User: Which surface does this antibody Fv cover on its target, PTS sorbitol transporter subunit IIA?

Target: MELKATVTAIGESAITAEDPLVILFDQDATAALKKVAIIQKFSSLAQMQQVHLTQGDKLLIDDNSYTVEFVGEVVNTNLVTIGHVALIFTPVPNEDRLGNGVYLTPAKKPEFKVGTKIIYQMKAD

Starting design: VH: QVQLVQSGAEVKKPGASVKVSCKASGYLLEFDLMNWVRQAPGQGLEWMGEILIGYNITYYDEKFQGRVTMTRDTSISTAYMELSRLRSDDTAVYYCARFVYDRGTKRDYWGQGTTVTVSS VL: DIQMTQSPSFLSASVGDRVTITCRASQSVYYTVAWYQQKPEKAPKRLIYKTFLLSSGVPSRFSGSGSGTEFTLTISSLQPEDFATYYCQQNYNDVMTFGQGTKLEIK

The predicted pose of the binder on its target:
């Protein structure tokens, strides 16, 4: 199953070249959160509520394909309510995994811009 | 259970400043937002601005730009709102409100309010 | 700024009634609307966010609907503790904007 979001805004502090972590929120993020986040918009709230990531799922960020290696314990709750996840482009650490984080491979942060497509490719069944 | 306790009522003259504190009963988390909302007597709610605690990032309503400053001290779990050059129409109850977004809870927490009276 | 206009400004109702309060935005705010309840001399409490979602601990008799520019709060069976002032609020652009409020009183 595929669910699609579009990047509609990028906070002035959302992306740092040395930081392998980027933070997503949906349109309902407050102004201060928007300064540190990439804003993703699904076509409807109902579609956003169907997002459910598990290990082995894929994220397509424009033409870049990533495999979900680990899903933090609050990710799925936050994604379906406030569109929030921390995308982490590093190998899964042995300790101190972020509960709001999804760890992705390859460990290469893509370019984000307004209009970037984020496709959540969840394995069927 | 998170409680927000605000500083006590203040009486000020026009032209003065007021600084209201808002202390949380626990640690303020990195993505916690402290919002400040005021309510003049018999009036509705008016948003003043917010501070993202972990990043120390503020955003103010245009109406208050240049007069409001929102700060925090995470070592004592306290947020502050300072309003300068007070006018009589700044007489209101000032609320802090915390939004906790992570850990799956979608709940707001409000302080008890701080009455600020500006009179000549 | 996006203006939020509530109607009615005042509503008189009896326990057990079904009541609705509407809120109209001056431009589309997508689904980024919340509803707050405030009792006299108390801080507000959020009931609904993102048009439809109940905040933690809010009874299921509260529901929200709408999209774009028109939004509705519904209380399916009014209880004594529901007599209060209700505010809609948008957060679509960078500024929170509250409606002017609807005072719900006992008939």
């Amino acid at each position: 199953m595929e669910l699609k979001a579009t990047v509609t805004a990028i906070g002035e502090s959302a992306i740092t070249a040395e930081d392998p972590l980027v933070i997503l929120f949906d349109q309902d993020a407050t102004a201060a959160l928007k300064k540190v986040a990439i804003i993703q918009k699904f076509s409807s709230l109902a579609q956003m509520q169907q997002v459910h990531l598990t290990q082995g799922d894929k994220l397509l960020i424009d033409d870049n394909s990533y495999t979900v290696e680990f899903v933090g314990e609050v990710v799925n709750t936050n994604l379906v309510t406030i569109g929030h996840v921390a995308l982490i482009f590093t190998p899964v650490p042995n300790e101190d995994r972020l509960g709001n984080g999804v760890y992705l491979t390859p460990a290469k942060k893509p370019e984000f811009k307004v209009g970037t497509k984020i496709i959540y490719q969840m394995k069927a069944d | 259970q998170v409680q927000l306790v605000q500083s006590g009522a203040e009486v000020k003259k026009p032209g003065a400043s007021v600084k209201v504190s808002c202390k949380a009963s626990g640690y303020l988390l990195e993505f916690d937002l402290m919002n400040w909302v005021r309510q003049a007597p018999g009036q509705g709610l008016e948003w003043m601005g917010e501070i993202l605690i972990g990043y120390n990032i503020t955003y103010y309503d245009e109406k208050f730009q240049g007069r409001v400053t929102m700060t925090r001290d995470t070592s004592i779990s306290t947020a502050y709102m300072e309003l300068s050059r007070l006018r009589s129409d700044d007489t209101a109850v000032y609320y802090c409100a915390r939004f906790v977004y992570d850990r799956g809870t979608k709940r707001d927490y409000w302080g008890q309010g701080t009455t600020v009276t500006v009179s000549s | 700024d996006i203006q939020m206009t509530q109607s009615p400004s005042f509503l008189s109702a009896s326990v057990g009634d079904r009541v609705t309060i509407t809120c109209r935005a001056s431009q589309s705010v997508y689904y980024t609307v919340a509803w707050y309840q405030q009792k006299p001399e108390k801080a507000p409490k959020r009931l609904i966010y993102k048009t439809f979602l109940l905040s933690s601990g809010v009874p299921s008799r509260f529901s929200g609907s709408g999209s774009g520019t028109e939004f509705t709060l519904t209380i399916s069976s009014l209880q004594p503790e529901d007599f209060a002032t209700y505010y809609c609020q948008q957060n679509y652009n960078d500024v929170m904007t509250f409606g002017q409020g609807t005072k719900l009183e006992i008939k």

Expert: It covers an acidic loop at D26 and D28, the mostly helical stretch from T30 to V36, and hydrophobic side chains including I23, F25, L45 and I82. All structures and binding outcomes here are computed, not measured. HC and LC mark the binder's heavy and light chains, each numbered sequentially; residues without a prefix are the target's.

User: The first mutant combines HC L28I, HC K106Y and LC S55D. Only HC K106 has a steady partner, I82. Is binding tighter or looser than at the start?

Expert: Neither; predicted affinity is about the same, so the start remains the working design. HC Y106 also rests against I82, suggesting that a ring can replace lysine's hydrocarbon stem. The other two swaps make no lasting contact, while LC T32 gains a hydrogen bond to D28.

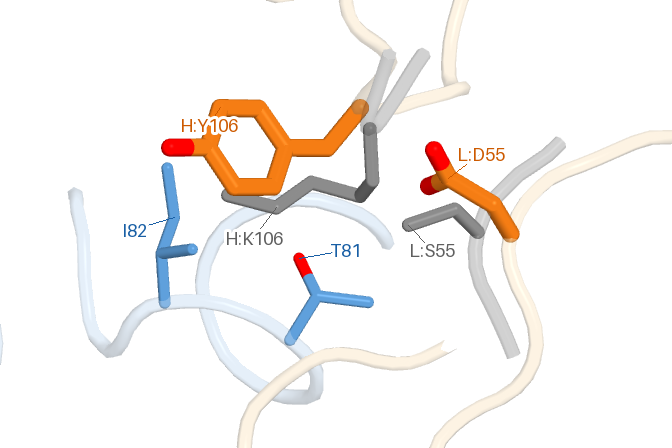
HC K106Y and LC S55D, old side chains gray and new ones orange, with target T81 and I82 in blue. Throughout, dashed lines are the polar contacts of just the one model drawn; some don't hold up in repeat predictions, and the text doesn't count them.

User: Take HC K106Y with LC Y31I and LC D94N. HC K106 touches I82, LC Y31 touches L45, and LC D94 meets A31 and forms a salt bridge with K34. Should this combination be avoided?

Expert: Yes, predicted binding drops. The complex cannot be modelled reliably, so the new contacts are unknown. Losing the charge opposite K34 is one possible cause.

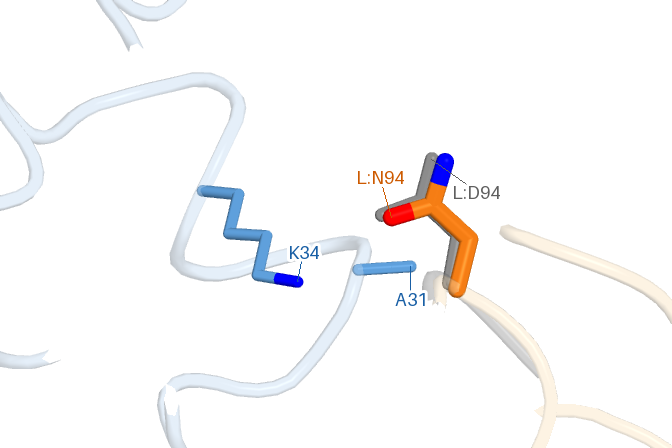
LC D94N with target A31 and K34.

User: What about HC D102H, HC G104I and LC N91Y? HC D102 has no steady partner, HC G104 grazes V74, T77 and N78, and LC N91 hydrogen-bonds to the D28 backbone. Keep or toss?

Expert: Toss; predicted binding worsens greatly, with no dependable placement. Isoleucine may crowd the target where glycine fits, and tyrosine probably cannot reproduce the short amide's hydrogen bond.

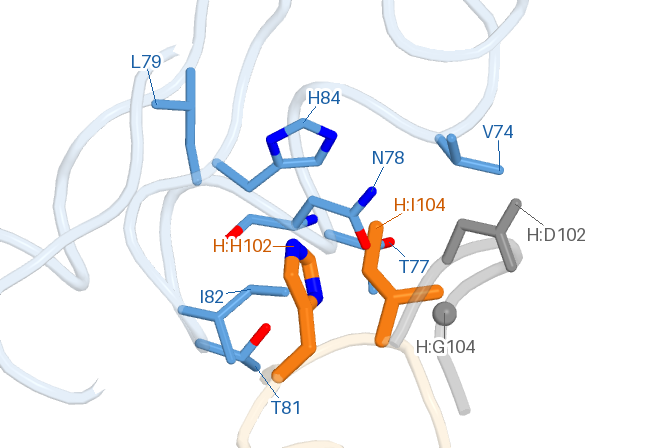
HC D102H and HC G104I overlaid on the working design's pose, with target V74, T77 and N78.

User: Next come HC L33V, HC G54A and HC K106Y. HC L33, in CDR-H1, touches target T30 and L33; HC G54 has no regular contact, and HC K106 meets I82. Tighter or looser?

Expert: Tighter, by prediction, and this becomes the working design. HC V33 retains only target L33, and neither HC A54 nor HC Y106 makes a steady contact. However, HC F31 gains F25, L33 and H84. The smaller valine may let that ring settle into the hydrophobic patch, though no single swap can be credited.

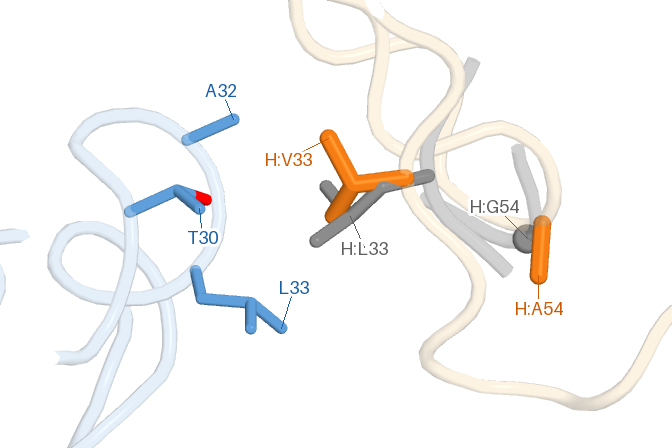
HC L33V and HC G54A with target T30, A32 and L33.

User: Consider LC Y30Q, LC D94E and LC M96H. LC Y30 lies against K41, LC D94 engages A31 and K34, and LC M96 brushes T30. Should these swaps be avoided?

Expert: Yes, expected binding falls sharply, and no reliable structure emerges. Glutamate keeps the charge but may misplace it, while the other swaps remove an aromatic contact and put a polar ring near T30. Any could contribute.

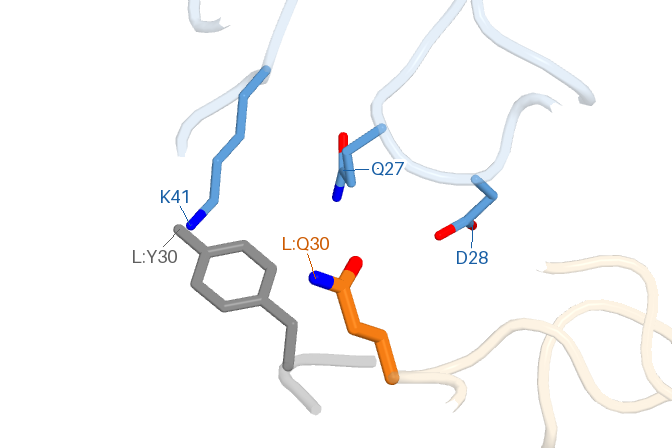
LC Y30Q with target Q27, D28 and K41.

User: LC Y31I alone replaces the CDR-L1 tyrosine resting on L45. Keep or toss?

Expert: Keep; predicted binding improves, and the swap joins the working design. LC I31 still touches L45, now alongside LC L53. LC T32 gains a hydrogen bond to D28, and HC Y101 picks up F25. A compact aliphatic side chain probably fits the target leucine while letting neighbours approach.

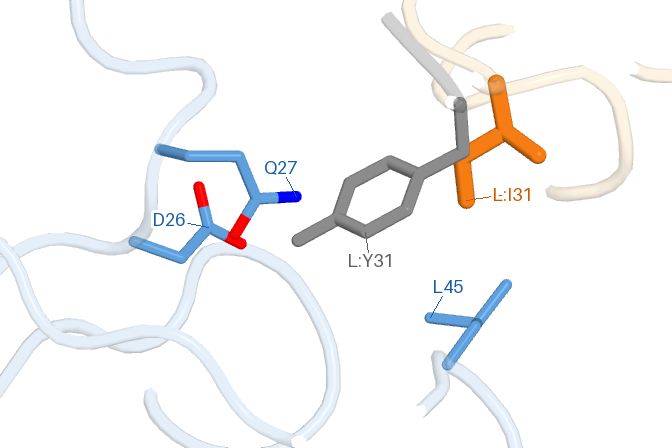
LC Y31I with target D26, Q27 and L45.

User: LC T32V replaces a threonine that both touches and hydrogen-bonds to D28. Is it tighter or looser than the working design?

Expert: Looser, in the prediction. Valine contacts Q27 and D28 but cannot form that bond. LC K50 also loses T81, although HC Y106 gains I82. Since valine and threonine are similar in shape, the missing hydroxyl is the likely cause.

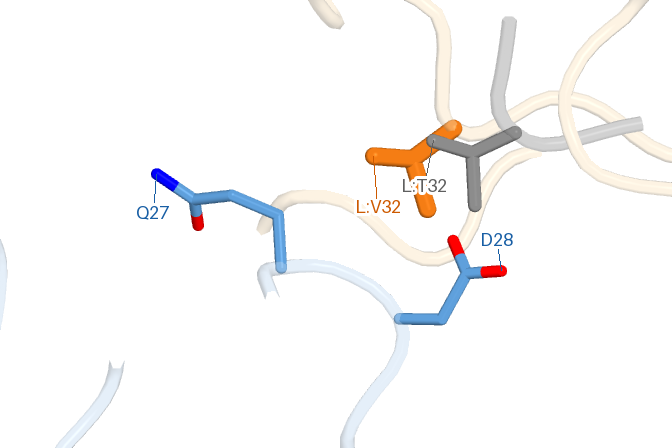
LC T32V with target Q27 and D28.

User: Now take LC Y30R, LC T32L and LC Y92W. LC Y30 currently meets Q27, LC T32 bonds to D28, and LC Y92 skims K34. Should this mutant be avoided?

Expert: Yes, computed binding drops steeply, and the binding geometry is uncertain. Leucine again removes the hydroxyl beside D28 and adds bulk, though the arginine and tryptophan may also matter.

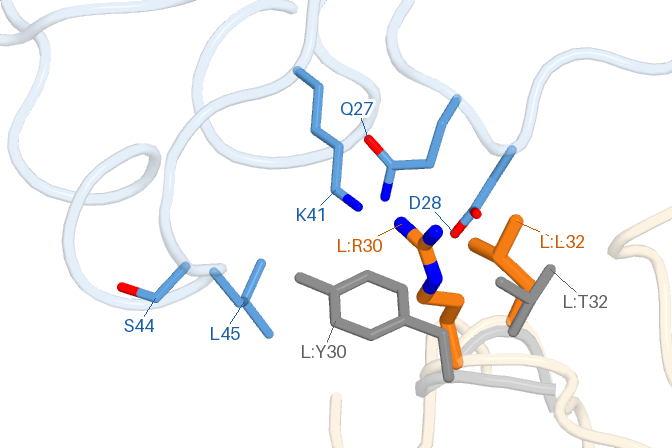
LC Y30R and LC T32L overlaid on the working design's pose, with target Q27, D28 and K41.

User: How about HC A54G, HC Y106N and LC S55D? HC Y106 just reaches I82, and the other two have no steady partners. Keep or toss?

Expert: Toss; predicted binding is far worse, with no trustworthy complex. The sparse contacts do not explain this, although altered loop shape might.

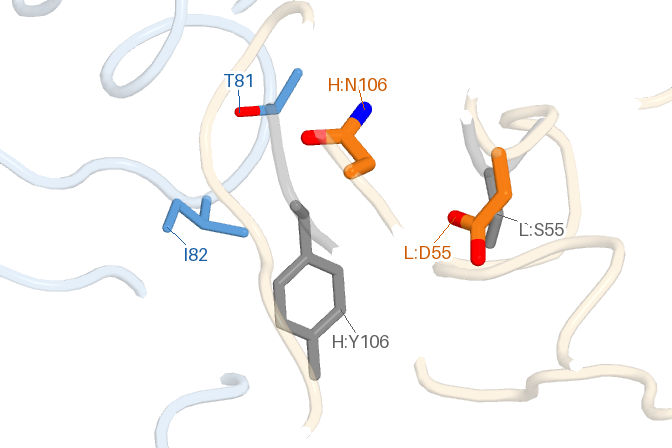
HC Y106N and LC S55D overlaid on the working design's pose, with target T81 and I82.

User: LC D94N alone changes the CDR-L3 aspartate that touches A31 and pairs with K34. Tighter or looser?

Expert: Much looser, as modelled, and the Fv has no reliable placement. Asparagine preserves size but removes charge, which points to the K34 salt bridge as an anchor. It may also explain the earlier loss with LC D94N, since both accompanying swaps now sit in the working design.

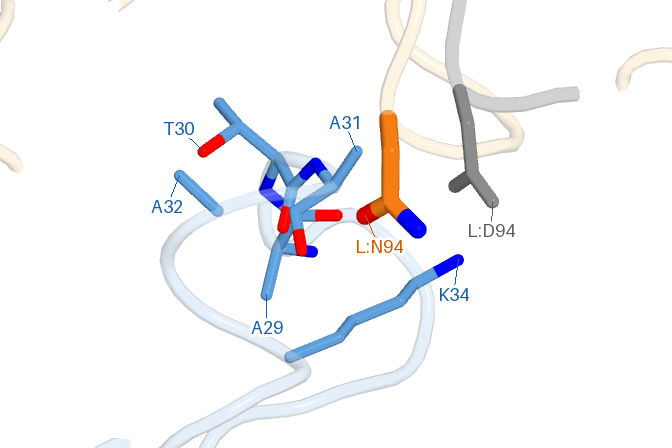
LC D94N overlaid on the working design's pose, with target A31 and K34.

User: Consider HC L52V, HC Y55F and LC Y49F. In CDR-H2, HC L52 covers A32, L33 and V36, and HC Y55 meets V36; framework LC Y49 grazes T81. Should these be avoided?

Expert: Yes, predicted binding drops greatly. HC V52 keeps A32 and L33 but misses V36, which HC F55 still touches. HC F31 loses F25 and LC L53 loses L45. LC F49 settles against T81 and the HC T58 backbone bonds to K35, but apparently these cannot compensate. Thinner hydrophobic coverage is a plausible cause, as are the lost tyrosine hydroxyls.

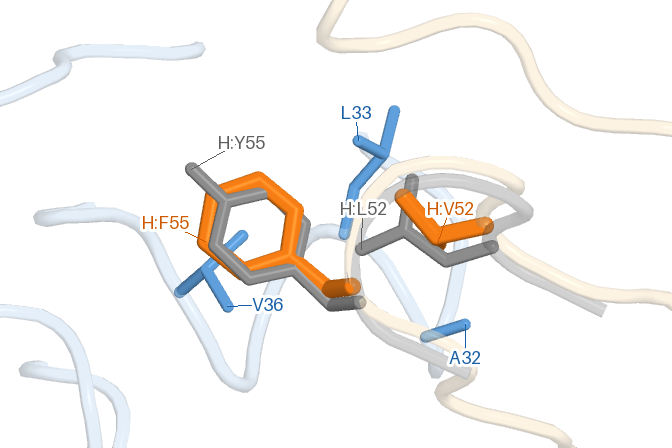
HC L52V and HC Y55F with target A32, L33 and V36.

User: Next are HC Y59W, HC Y101D and HC G104A. HC Y59 touches A31, HC Y101 lies against F25, L33 and I82, and HC G104 skims V74, T77 and N78. Keep or toss?

Expert: Toss; expected binding is much weaker, and the new contacts cannot be assigned. Replacing an aromatic ring with a charge in a hydrophobic patch is the likeliest problem, though both other swaps add bulk.

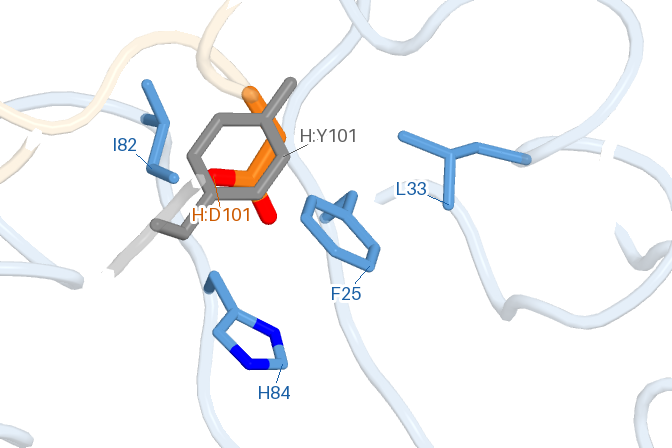
HC Y101D overlaid on the working design's pose, with target F25, L33, I82 and H84.

User: What of HC E30R, HC R103P and LC T32V? HC E30 has no stable contact, HC R103 brushes V74, and LC T32 bonds to D28. Tighter or looser?

Expert: Looser, by prediction. HC R30 reaches L21, HC P103 grazes T77, and the LC Y92 backbone bonds to K34, but HC F31 loses L33. LC V32 again touches Q27 and D28 without a hydrogen bond, which may be enough to explain the decline.

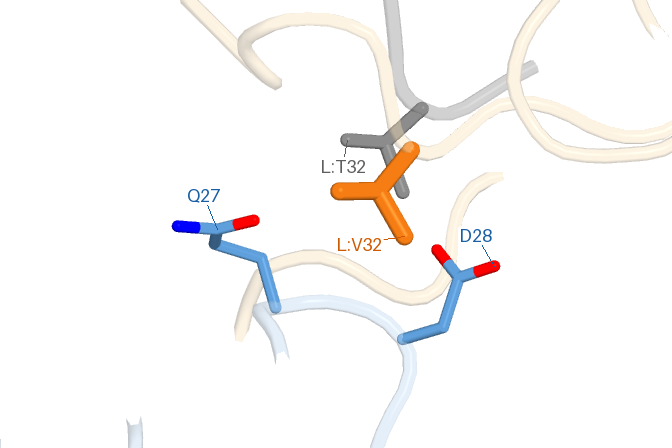
LC T32V beside target Q27 and D28.

User: Take LC Y30L, LC K50Y and LC N91L. LC Y30 meets Q27, LC K50 touches T81 and forms salt bridges with D26 and D28, and LC N91 bonds to the D28 backbone. Should this set be avoided?

Expert: Yes, computed binding falls a long way, leaving no convincing arrangement. The acidic loop probably suffers from losing both a positive partner and a hydrogen bond, though the swaps' effects cannot be separated.

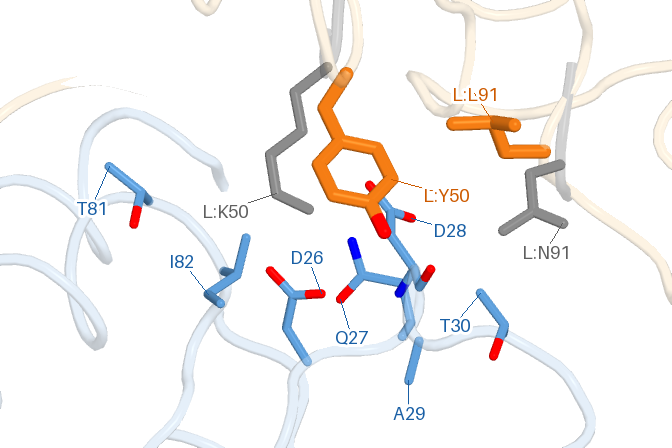
LC K50Y and LC N91L overlaid on the working design's pose, with target D26, D28 and T81.

User: And HC L52V, HC Y55N and HC Y106P? HC L52 spans A32, L33 and V36, HC Y55 touches V36, and HC Y106 brushes I82. Keep or toss?

Expert: Toss; predicted binding worsens sharply, with no dependable structure. The shorter side chains may uncover V36, and proline may distort CDR-H3. Both mutants containing HC L52V fare poorly, but neither isolates it.

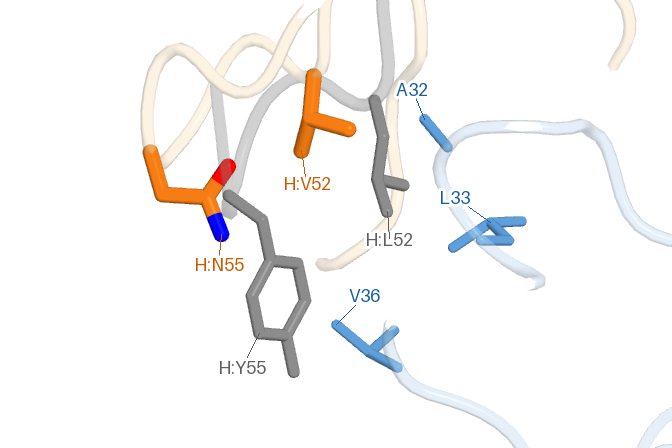
HC L52V and HC Y55N with target A32, L33 and V36.

User: Which design is best overall?

Expert: The one carrying HC L33V, HC G54A, HC K106Y and LC Y31I. It is predicted to bind far better than the start, with moderate confidence in its interface.

Final design: VH: QVQLVQSGAEVKKPGASVKVSCKASGYLLEFDVMNWVRQAPGQGLEWMGEILIAYNITYYDEKFQGRVTMTRDTSISTAYMELSRLRSDDTAVYYCARFVYDRGTYRDYWGQGTTVTVSS VL: DIQMTQSPSFLSASVGDRVTITCRASQSVYITVAWYQQKPEKAPKRLIYKTFLLSSGVPSRFSGSGSGTEFTLTISSLQPEDFATYYCQQNYNDVMTFGQGTKLEIK

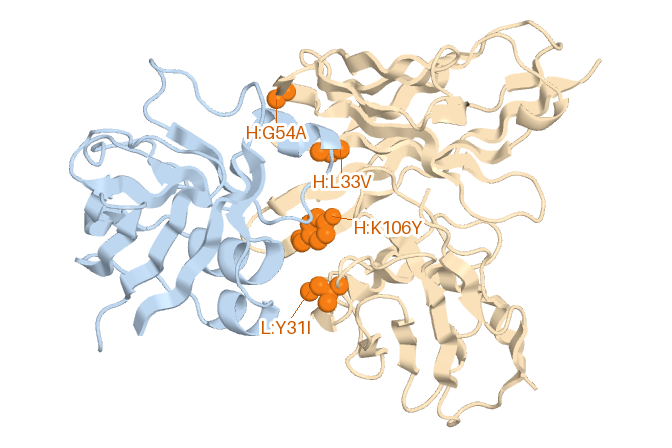
The final complex, with the target pale blue, the binder pale orange and side chains changed from the start as orange spheres.

User: What does this target want from a binder?

Expert: The predictions favor matched polar partners: a positive LC K50 for D26 and D28, a hydroxyl at LC T32 and an amide at LC N91 for D28, and a negative LC D94 for K34. Single swaps support LC T32 and LC D94; the others rest on contacts and combined swaps.

They also favor well-fitted hydrophobic groups: aromatic HC F31 and HC Y101 over F25 and L33, compact HC V33 beside them, HC L52 and HC Y55 reaching V36, and aliphatic LC I31 against L45. HC E50 hydrogen-bonds to T30 and the A32 backbone, though no mutant tests it.

They argue against neutralizing the salt bridges or removing the hydroxyl beside D28 and, more tentatively, against placing charge in the hydrophobic patch, shortening the side chains over V36 or enlarging HC G104.